The target was an Archease domain-containing protein from bacteria.

Target sequence: MAQKGYGYRYLEEIISGDAAFEVYAEDLDRLFELSAEAMFGIMTDLKSIVAEESEELKLESSSLEELLYLYLSELIYLKDVQSMIYSKFDVAISGEYILNGVVGGQRAESLKQPPSIDIKAVTYYRFKIQKVAGGYRAVVVIDL

Starting minibinder sequence: MKKLEKEFFILLKAIQKHFISFAEFVKKKGGKISEEDSKMFSENMSFQLKRAEKLYKKIKKNK

Structure prediction before any mutation:
């Protein structure tokens, strides 16, 4: 019963040219992981992406919302720099606040079909994390 | 072009997008943004500019 609410869903766009999603997770690690999954899911079906390569990342921030903003932004940056499409996300958050993560994916050039949609930036619009019964909820809007 | 220079260019473009995104956000709020919003933007920009400085120093040392 409690597990039925965890996951992400895409929201109706409020601003043309954007994509929005809502995440509901049991803990912060999963909130961040599901947020990354939702974001990259805008570009492609993640089940079609083989995690052939991985990379570690470490981020630090004074607030949880800033940390999520930085995490998602870092993933977009790495996607562009490494020419990767990511499909596997491992996150461990500690202290207030340090993120240690691993991202896995596939080089974009090795895909049989390139993604038709690009993700360009995380926006500040509606960006929020809320502690709720049974876990955490986040809303994120991505510029396409 | 060298790998580091490509990374630096990509980072500069990302910084530009963050700035534009915040400017659009401020515009939609009619200039009514919270201190929290301003702090979040400032901290993100500080992080990105620090990374840009590190990359620039690496590029100079490899010349």
């Amino acid at each position: 019963m409690a597990q039925k609410g965890y996951g992400y869903r895409y929201l109706e766009e409020i601003i043309s040219g954007d994509a929005a999603f809502e995440v509901y997770a049991e803990d912060l690690d999963r909130l961040f992981e599901l947020s990354a999954e939702a974001m990259f899911g805008i570009m492609t079906d993640l089940k079609s992406i083989v995690a052939e390569e991985s990379e570690e990342l470490k981020l630090e921030s004074s607030s949880l919302e800033e940390l999520l903003y930085l995490y998602l932004s870092e993933l977009i940056y790495l996607k562009d720099v490494q020419s990767m499409i990511y499909s596997k996300f491992d996150v461990a958050i500690s202290g207030e606040y340090i993120l240690n993560g691993v991202v896995g994916g596939q080089r974009a050039e090795s895909l049989k079909q390139p993604p038709s949609i690009d993700i360009k930036a995380v926006t500040y619009y509606r960006f929020k994390i809320q502690k709720v019964a049974g876990g955490y909820r986040a809303v994120v809007v991505i510029d396409l | 072009m060298k790998k580091l220079e490509k990374e630096f260019f990509i980072l500069l473009k990302a910084i530009q997008k963050h700035f534009i995104s915040f400017a659009e956000f401020v515009k939609k709020k009619g200039g009514k943004i919270s201190e929290e919003d301003s702090k979040m933007f400032s901290e993100n920009m500080s992080f990105q500019l620090k990374r840009a400085e590190k990359l620039y120093k690496k590029i100079k040392k490899n010349k």

All structures and effects on binding described here were computed by a prediction model, and none was measured in a laboratory.

Round 1 changed binder methionine 40 to leucine and glutamate 43 to histidine. Met40 had rested against target Glu66, Tyr69, Tyr124 and Phe127, while Glu43 had hydrogen-bonded to target Ser62 near the like-charged Glu66. Here the mutations kept predicted binding steady, and the starting design remained the parent sequence. Leu40 reached the same residues, suggesting that another aliphatic side chain could serve. His43 hydrogen-bonded to target Ser61, with no evident net benefit from removing the negative charge.

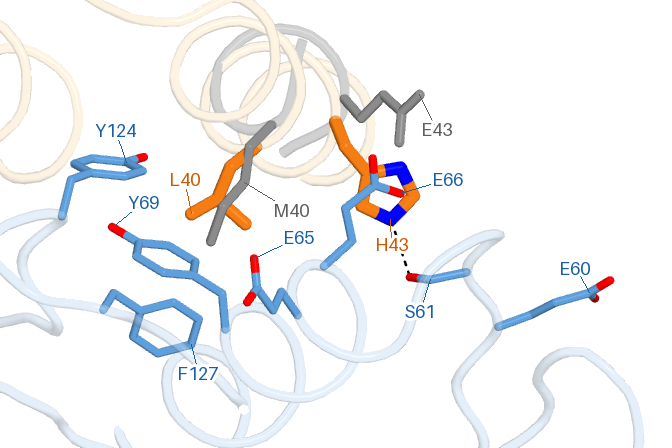
Methionine 40 to leucine and glutamate 43 to histidine, with old side chains gray, new ones orange and target residues blue, including Ser61, Glu66, Tyr69, Tyr124 and Phe127. Dashes in these pictures mark polar contacts in a single prediction; a bond that most other predictions lack is treated as absent in the text.

Round 2 changed glutamate 7 to glutamine and leucine 11 to phenylalanine, at binder positions touching target Val81 and Tyr77, respectively. The predicted change in binding was a decrease, and both mutations were dropped. The binder could not be placed reliably on the target, so no contacts could explain the loss.

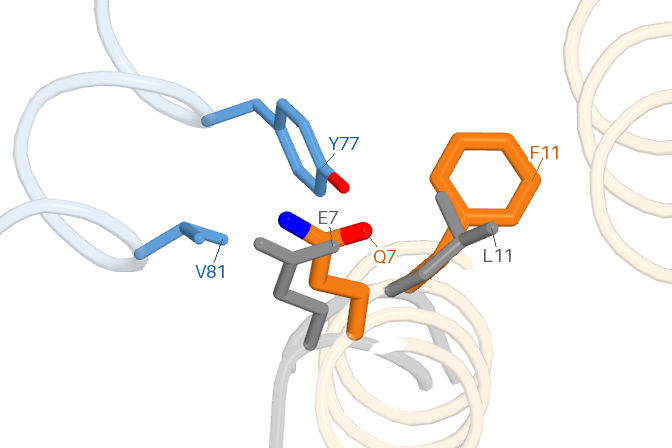
Glutamate 7 to glutamine and leucine 11 to phenylalanine, with target Tyr77 and Val81.

Round 3 changed leucine 11 to threonine and lysine 28 to proline in the binder's first helix, where the old residues met target Tyr77 and Ile15, respectively. Once these were made, the binder was expected to grip more tightly, and it became the parent sequence. Thr11 only grazed target Tyr77, Pro28 had no stable partner, and binder Lys6 gained a hydrogen bond to the backbone of target Asp80. That bond may have helped, but neither mutation could be credited alone.

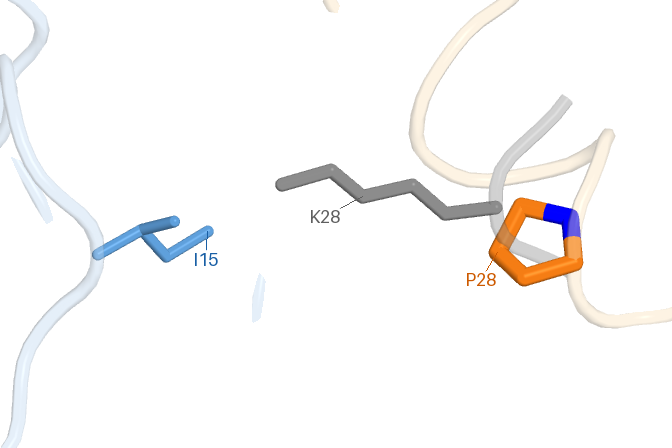
Lysine 28 to proline, with target Ile15.

Round 4 changed asparagine 44 to leucine and glutamine 48 to tyrosine in the binder's second helix. Asn44 had touched target Tyr69, whereas Gln48 had made no lasting contact. When the pair was introduced, modelled binding improved, and both were carried forward. Leu44 lay against target Tyr69 and Leu70, while Tyr48 met target Tyr77 and hydrogen-bonded to the side chain and backbone of Glu74. The tyrosine plausibly suited this mixed surface by offering both a ring and a hydroxyl.

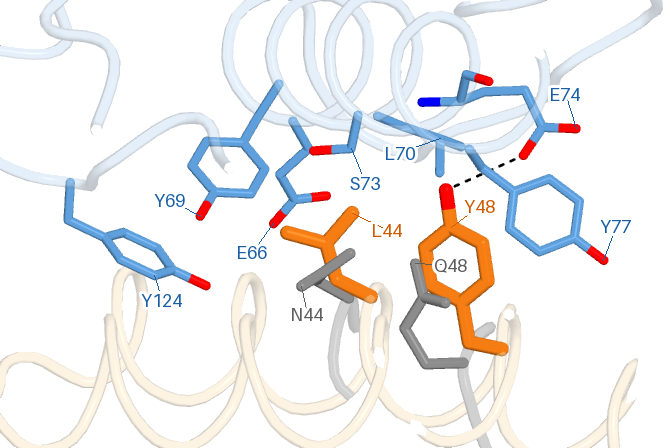
Asparagine 44 to leucine and glutamine 48 to tyrosine, with target residues including Tyr69, Leu70, Glu74 and Tyr77.

Round 5 changed binder glutamate 36 to isoleucine and phenylalanine 47 to tyrosine. Glu36 had lacked a regular partner, and Phe47 had covered target Leu59, Leu70 and Glu74. With these mutations, the target was predicted to find the binder a looser partner, so neither was kept. Ile36 brushed target Glu65, and Tyr47 retained the same neighbours, while binder Lys6 lost its hold on target Val81. A hydroxyl beside two leucines may have been unfavorable, although it was not tested alone.

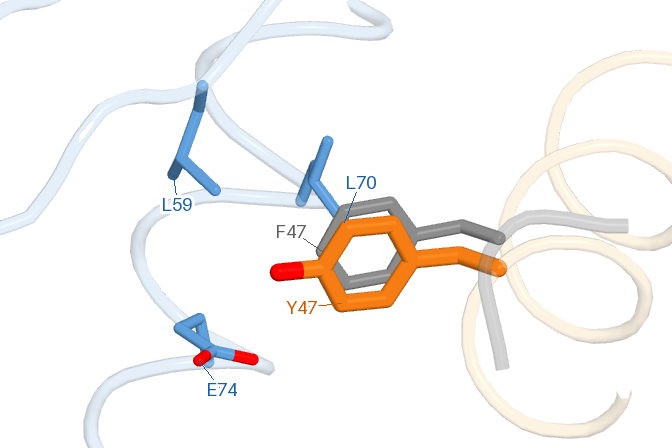
Phenylalanine 47 to tyrosine, with target Leu59, Leu70 and Glu74.

Round 6 changed binder lysine 39 to asparagine, at a position in light contact with target Ser62 and Glu66. Here the mutation left computed binding about the same and was not adopted. Asn39 only skimmed target Glu66, consistent with a peripheral position that contributed little.

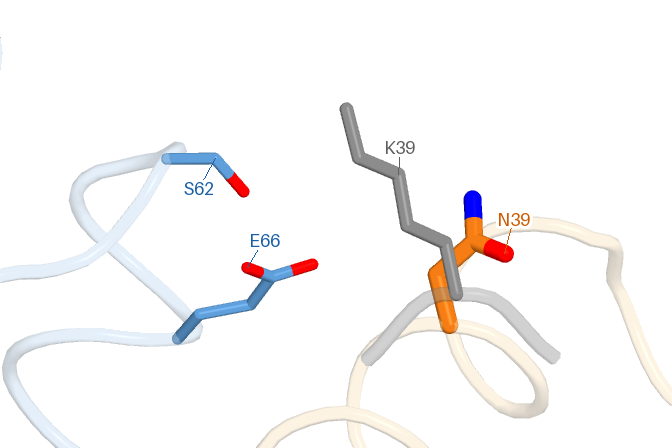
Lysine 39 to asparagine, with target Ser62 and Glu66.

Round 7 changed binder leucine 44 to glutamine, where the leucine had contacted target Tyr69 and Leu70. The predicted change in binding was negligible, and Leu44 stayed. Gln44 preserved both contacts and added a hydrogen bond to the backbone of target Glu66, suggesting that the site did not require a strictly nonpolar residue.

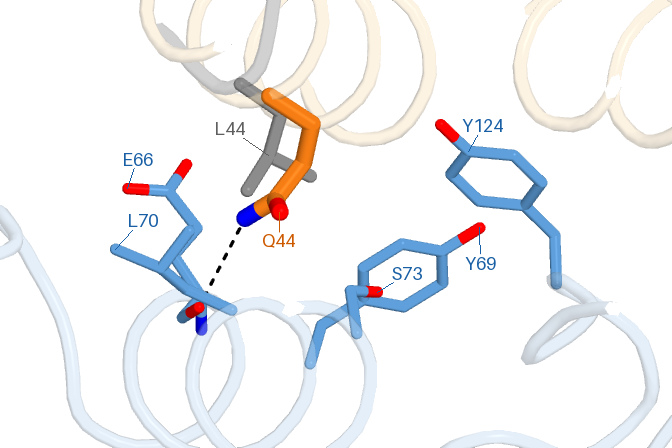
Leucine 44 to glutamine, with target residues including Glu66, Tyr69 and Leu70.

Round 8 changed binder phenylalanine 41 to leucine, replacing a ring that just reached target Tyr124. Once this was made, the binder was expected to grip about as tightly as the parent sequence, which was retained. Leu41 made the same marginal contact, so the ring appeared dispensable.

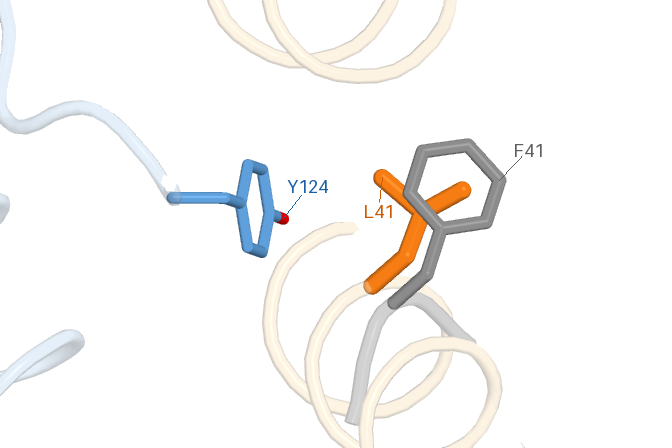
Phenylalanine 41 to leucine, with target Tyr124.

Round 9 changed binder histidine 18 to serine. The histidine had lightly touched target Tyr69 and Tyr124. When serine was introduced, predicted binding declined, and His18 was kept. Ser18 made no stable contact, binder Leu44 lost target Leu70, and binder Tyr48 lost its hydrogen bonds to target Glu74. The larger histidine may have helped seat the helices despite its sparse direct contacts.

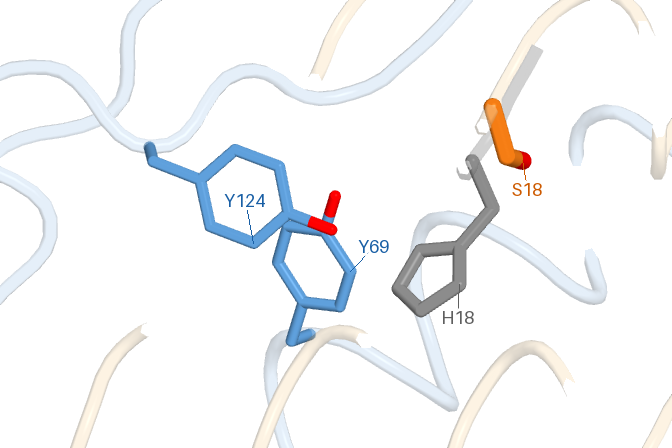
Histidine 18 to serine, with target Tyr69 and Tyr124.

Round 10 changed binder lysine 17 to tyrosine, where the lysine had grazed target Asp80 and Lys120. With this mutation, the target was predicted to find the binder a far tighter partner, and it became the parent sequence. Tyr17 settled against target Lys120 and Ala121. Binder His18 gained a hydrogen bond to target Tyr69, although binder Tyr48 lost those to target Glu74. The gain could have reflected closer packing, removal of a positive charge beside target Lys120, or both.

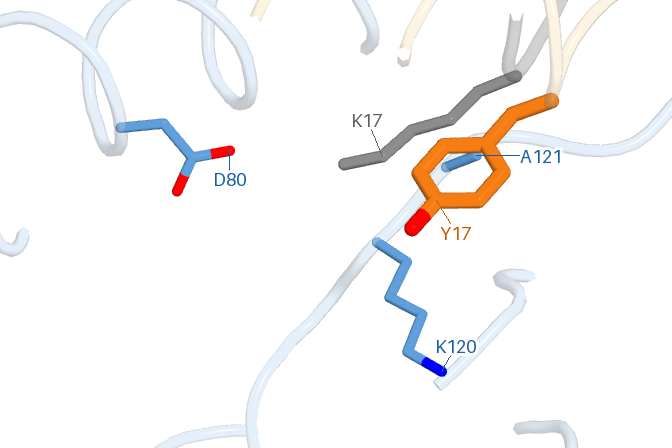
Lysine 17 to tyrosine, with target Asp80, Lys120 and Ala121.

Round 11 changed binder phenylalanine 22 to tyrosine, at a position resting on target Tyr124. Here the mutation kept modelled binding steady and was not retained. Tyr22 made the same contact, and its hydroxyl apparently added nothing.

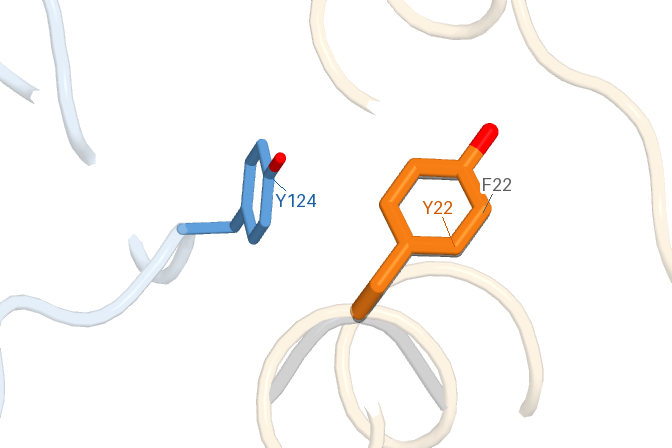
Phenylalanine 22 to tyrosine, with target Tyr124.

Round 12 changed binder phenylalanine 22 to methionine, removing the ring that lay against target Tyr124. The computed change in binding was essentially none, and Phe22 remained. Met22 also reached that tyrosine, implying that nonpolar bulk was sufficient.

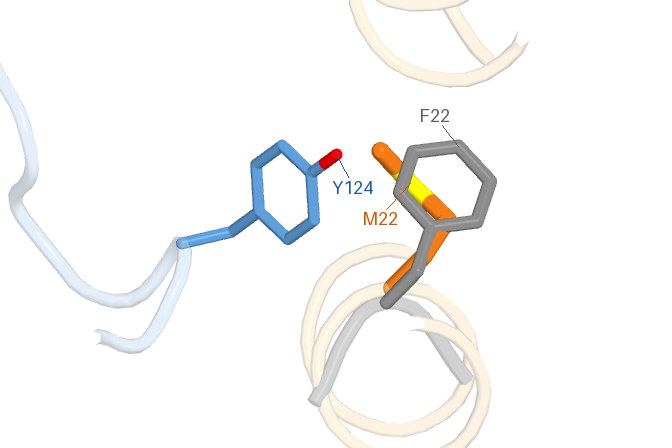
Phenylalanine 22 to methionine, with target Tyr124.

Round 13 changed binder tyrosine 17 to threonine, lysine 39 to glutamine and phenylalanine 47 to leucine. On the target, Tyr17 had contacted Lys120 and Ala121, Lys39 had brushed Ser62, and Phe47 had met Leu70. Once these were made, the binder was expected to grip more loosely, and the set was discarded. Thr17 kept only target Lys120, Gln39 grazed target Glu66, and Leu47 lost target Leu70, just reaching Glu74. Reduced packing at position 47 was one possible cause, but the mutations were not separated.

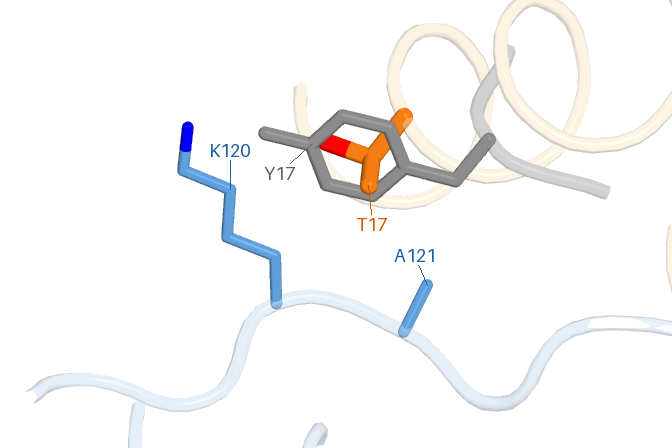
Tyrosine 17 to threonine, with target Lys120 and Ala121.

Round 14 changed binder lysine 6 to arginine, phenylalanine 47 to valine and arginine 51 to valine. Lys6 had hydrogen-bonded to target Ser83 and the backbones of Asp80 and Val81. Phe47 had touched target Leu70, and Arg51 had lain against target Tyr77 while forming a salt bridge with Glu74. When the three were introduced, predicted binding declined sharply, and none was kept. No reliable bound arrangement emerged. Valine was probably too short to replace either large residue and could not form the salt bridge, though the individual effects remained unknown.

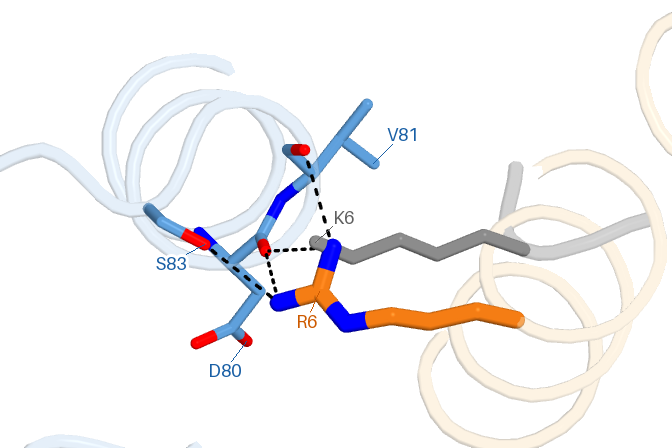
Lysine 6 to arginine, with target Asp80, Val81 and Ser83.

Round 15 changed binder alanine 14 to phenylalanine, phenylalanine 25 to tyrosine and glutamate 36 to methionine. Only Phe25 had held a steady contact, with target Tyr124. With these mutations, the target was predicted to find the binder a tighter partner, and all three entered the parent sequence. Phe14 reached target Ser73, Ile76 and Tyr77, Tyr25 spanned target Tyr124 and Tyr125, and Met36 met target Glu65 and Glu66. Binder Tyr17 also gained a hydrogen bond to target Asp143. Together, the mutations probably helped by covering more surface.

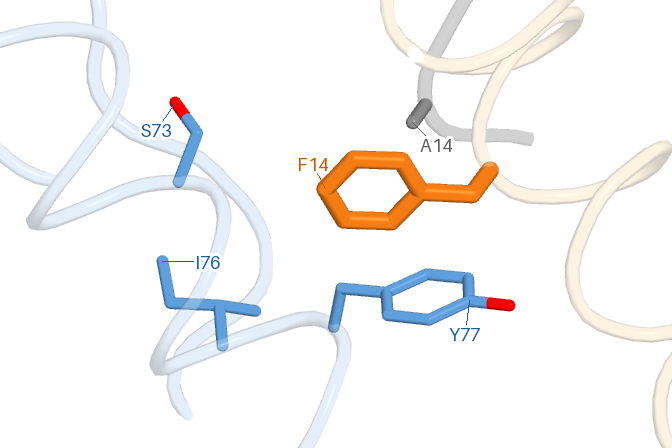
Alanine 14 to phenylalanine, with target Ser73, Ile76 and Tyr77.

Round 16 changed binder tyrosine 17 to threonine and phenylalanine 22 to leucine. Tyr17 had engaged target Lys120, Ala121 and Asp143, and Phe22 had touched target Tyr124. Here the pair kept predicted binding steady, leaving the parent sequence in place. Leu22 preserved its contact, while Thr17 retained only target Lys120. This tolerance suggested that the earlier gain at position 17 owed much to removing lysine.

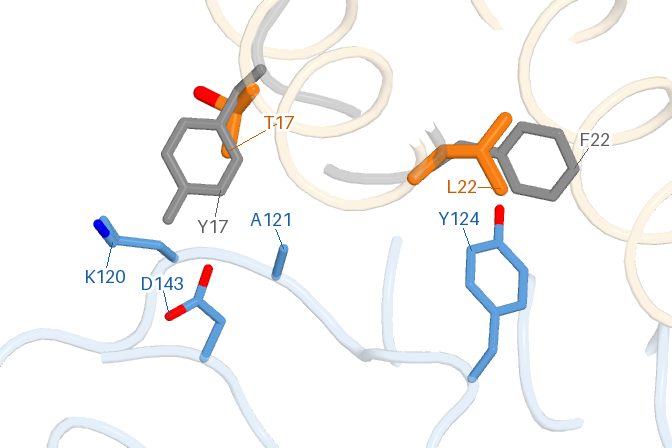
Tyrosine 17 to threonine and phenylalanine 22 to leucine, with target Lys120, Ala121, Tyr124 and Asp143.

Round 17 changed binder proline 28 to glutamate, at a position without a persistent target contact. The predicted change in binding was an increase, and the mutation was adopted. Glu28 lay against target Tyr125 and hydrogen-bonded to it. This contact likely contributed, and removing proline may also have steadied the first helix.

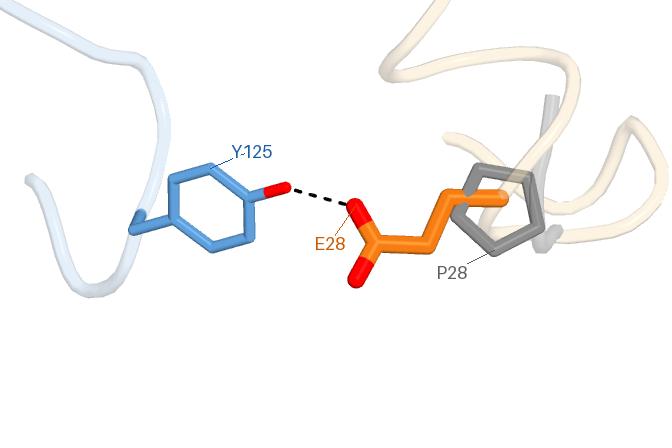
Proline 28 to glutamate, with target Tyr125.

Round 18 changed binder methionine 40 to histidine, where the methionine had sat among target Glu66, Tyr69, Tyr124 and Phe127. Once this was made, the binder was expected to grip far more loosely, and Met40 was retained. His40 lost target Tyr69 and Phe127, while binder Tyr25 and Glu28 lost interactions with target Tyr125. A rigid, polar ring apparently fitted this largely aromatic pocket less well than methionine or leucine.

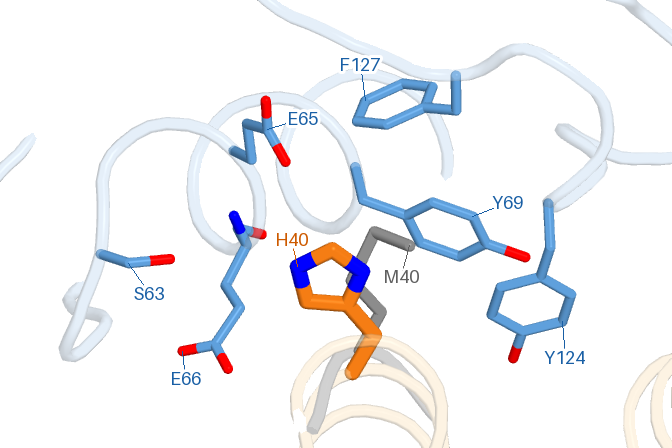
Methionine 40 to histidine, with target residues including Glu66, Tyr69, Tyr124 and Phe127.

The best design came from round 17. Its interface was modelled with confidence, and its predicted binding was far better than that of the starting design.

Final sequence: MKKLEKEFFITLKFIQYHFISFAEYVKEKGGKISEMDSKMFSELMSFYLKRAEKLYKKIKKNK

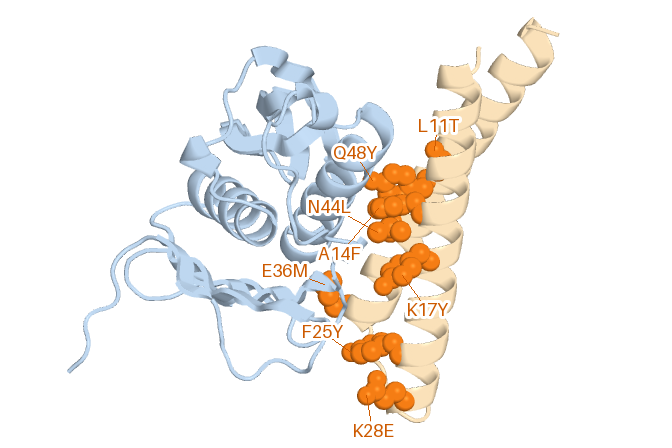
The final complex, with the target pale blue, the binder pale orange and side chains that differ from the start shown as orange spheres.

Overall, the predictions favored a binder that covered the target helix from Glu65 to Val81 and reached the loop bearing Tyr124, Tyr125 and Phe127. On the binder's second helix, they favored methionine or leucine at position 40 for the aromatic pocket and phenylalanine at 47 for the target leucines, with Tyr48 and Arg51 engaging target Glu74 and Tyr77. On the first helix, they favored an uncharged residue at 17 beside target Lys120, histidine at 18, and glutamate at 28 facing target Tyr125. Binder Thr11, Phe14, Tyr25, Met36, Leu44 and Tyr48 entered only in combinations, so their separate contributions were unresolved.

Binder positions 22, 39, 41 and 44 tolerated the single replacements tried. The predictions argued against histidine at 40, serine at 18 and lysine at 17. Less conclusively, they disfavored replacing Phe47 or Arg51, or pairing glutamine at 7 with phenylalanine at 11.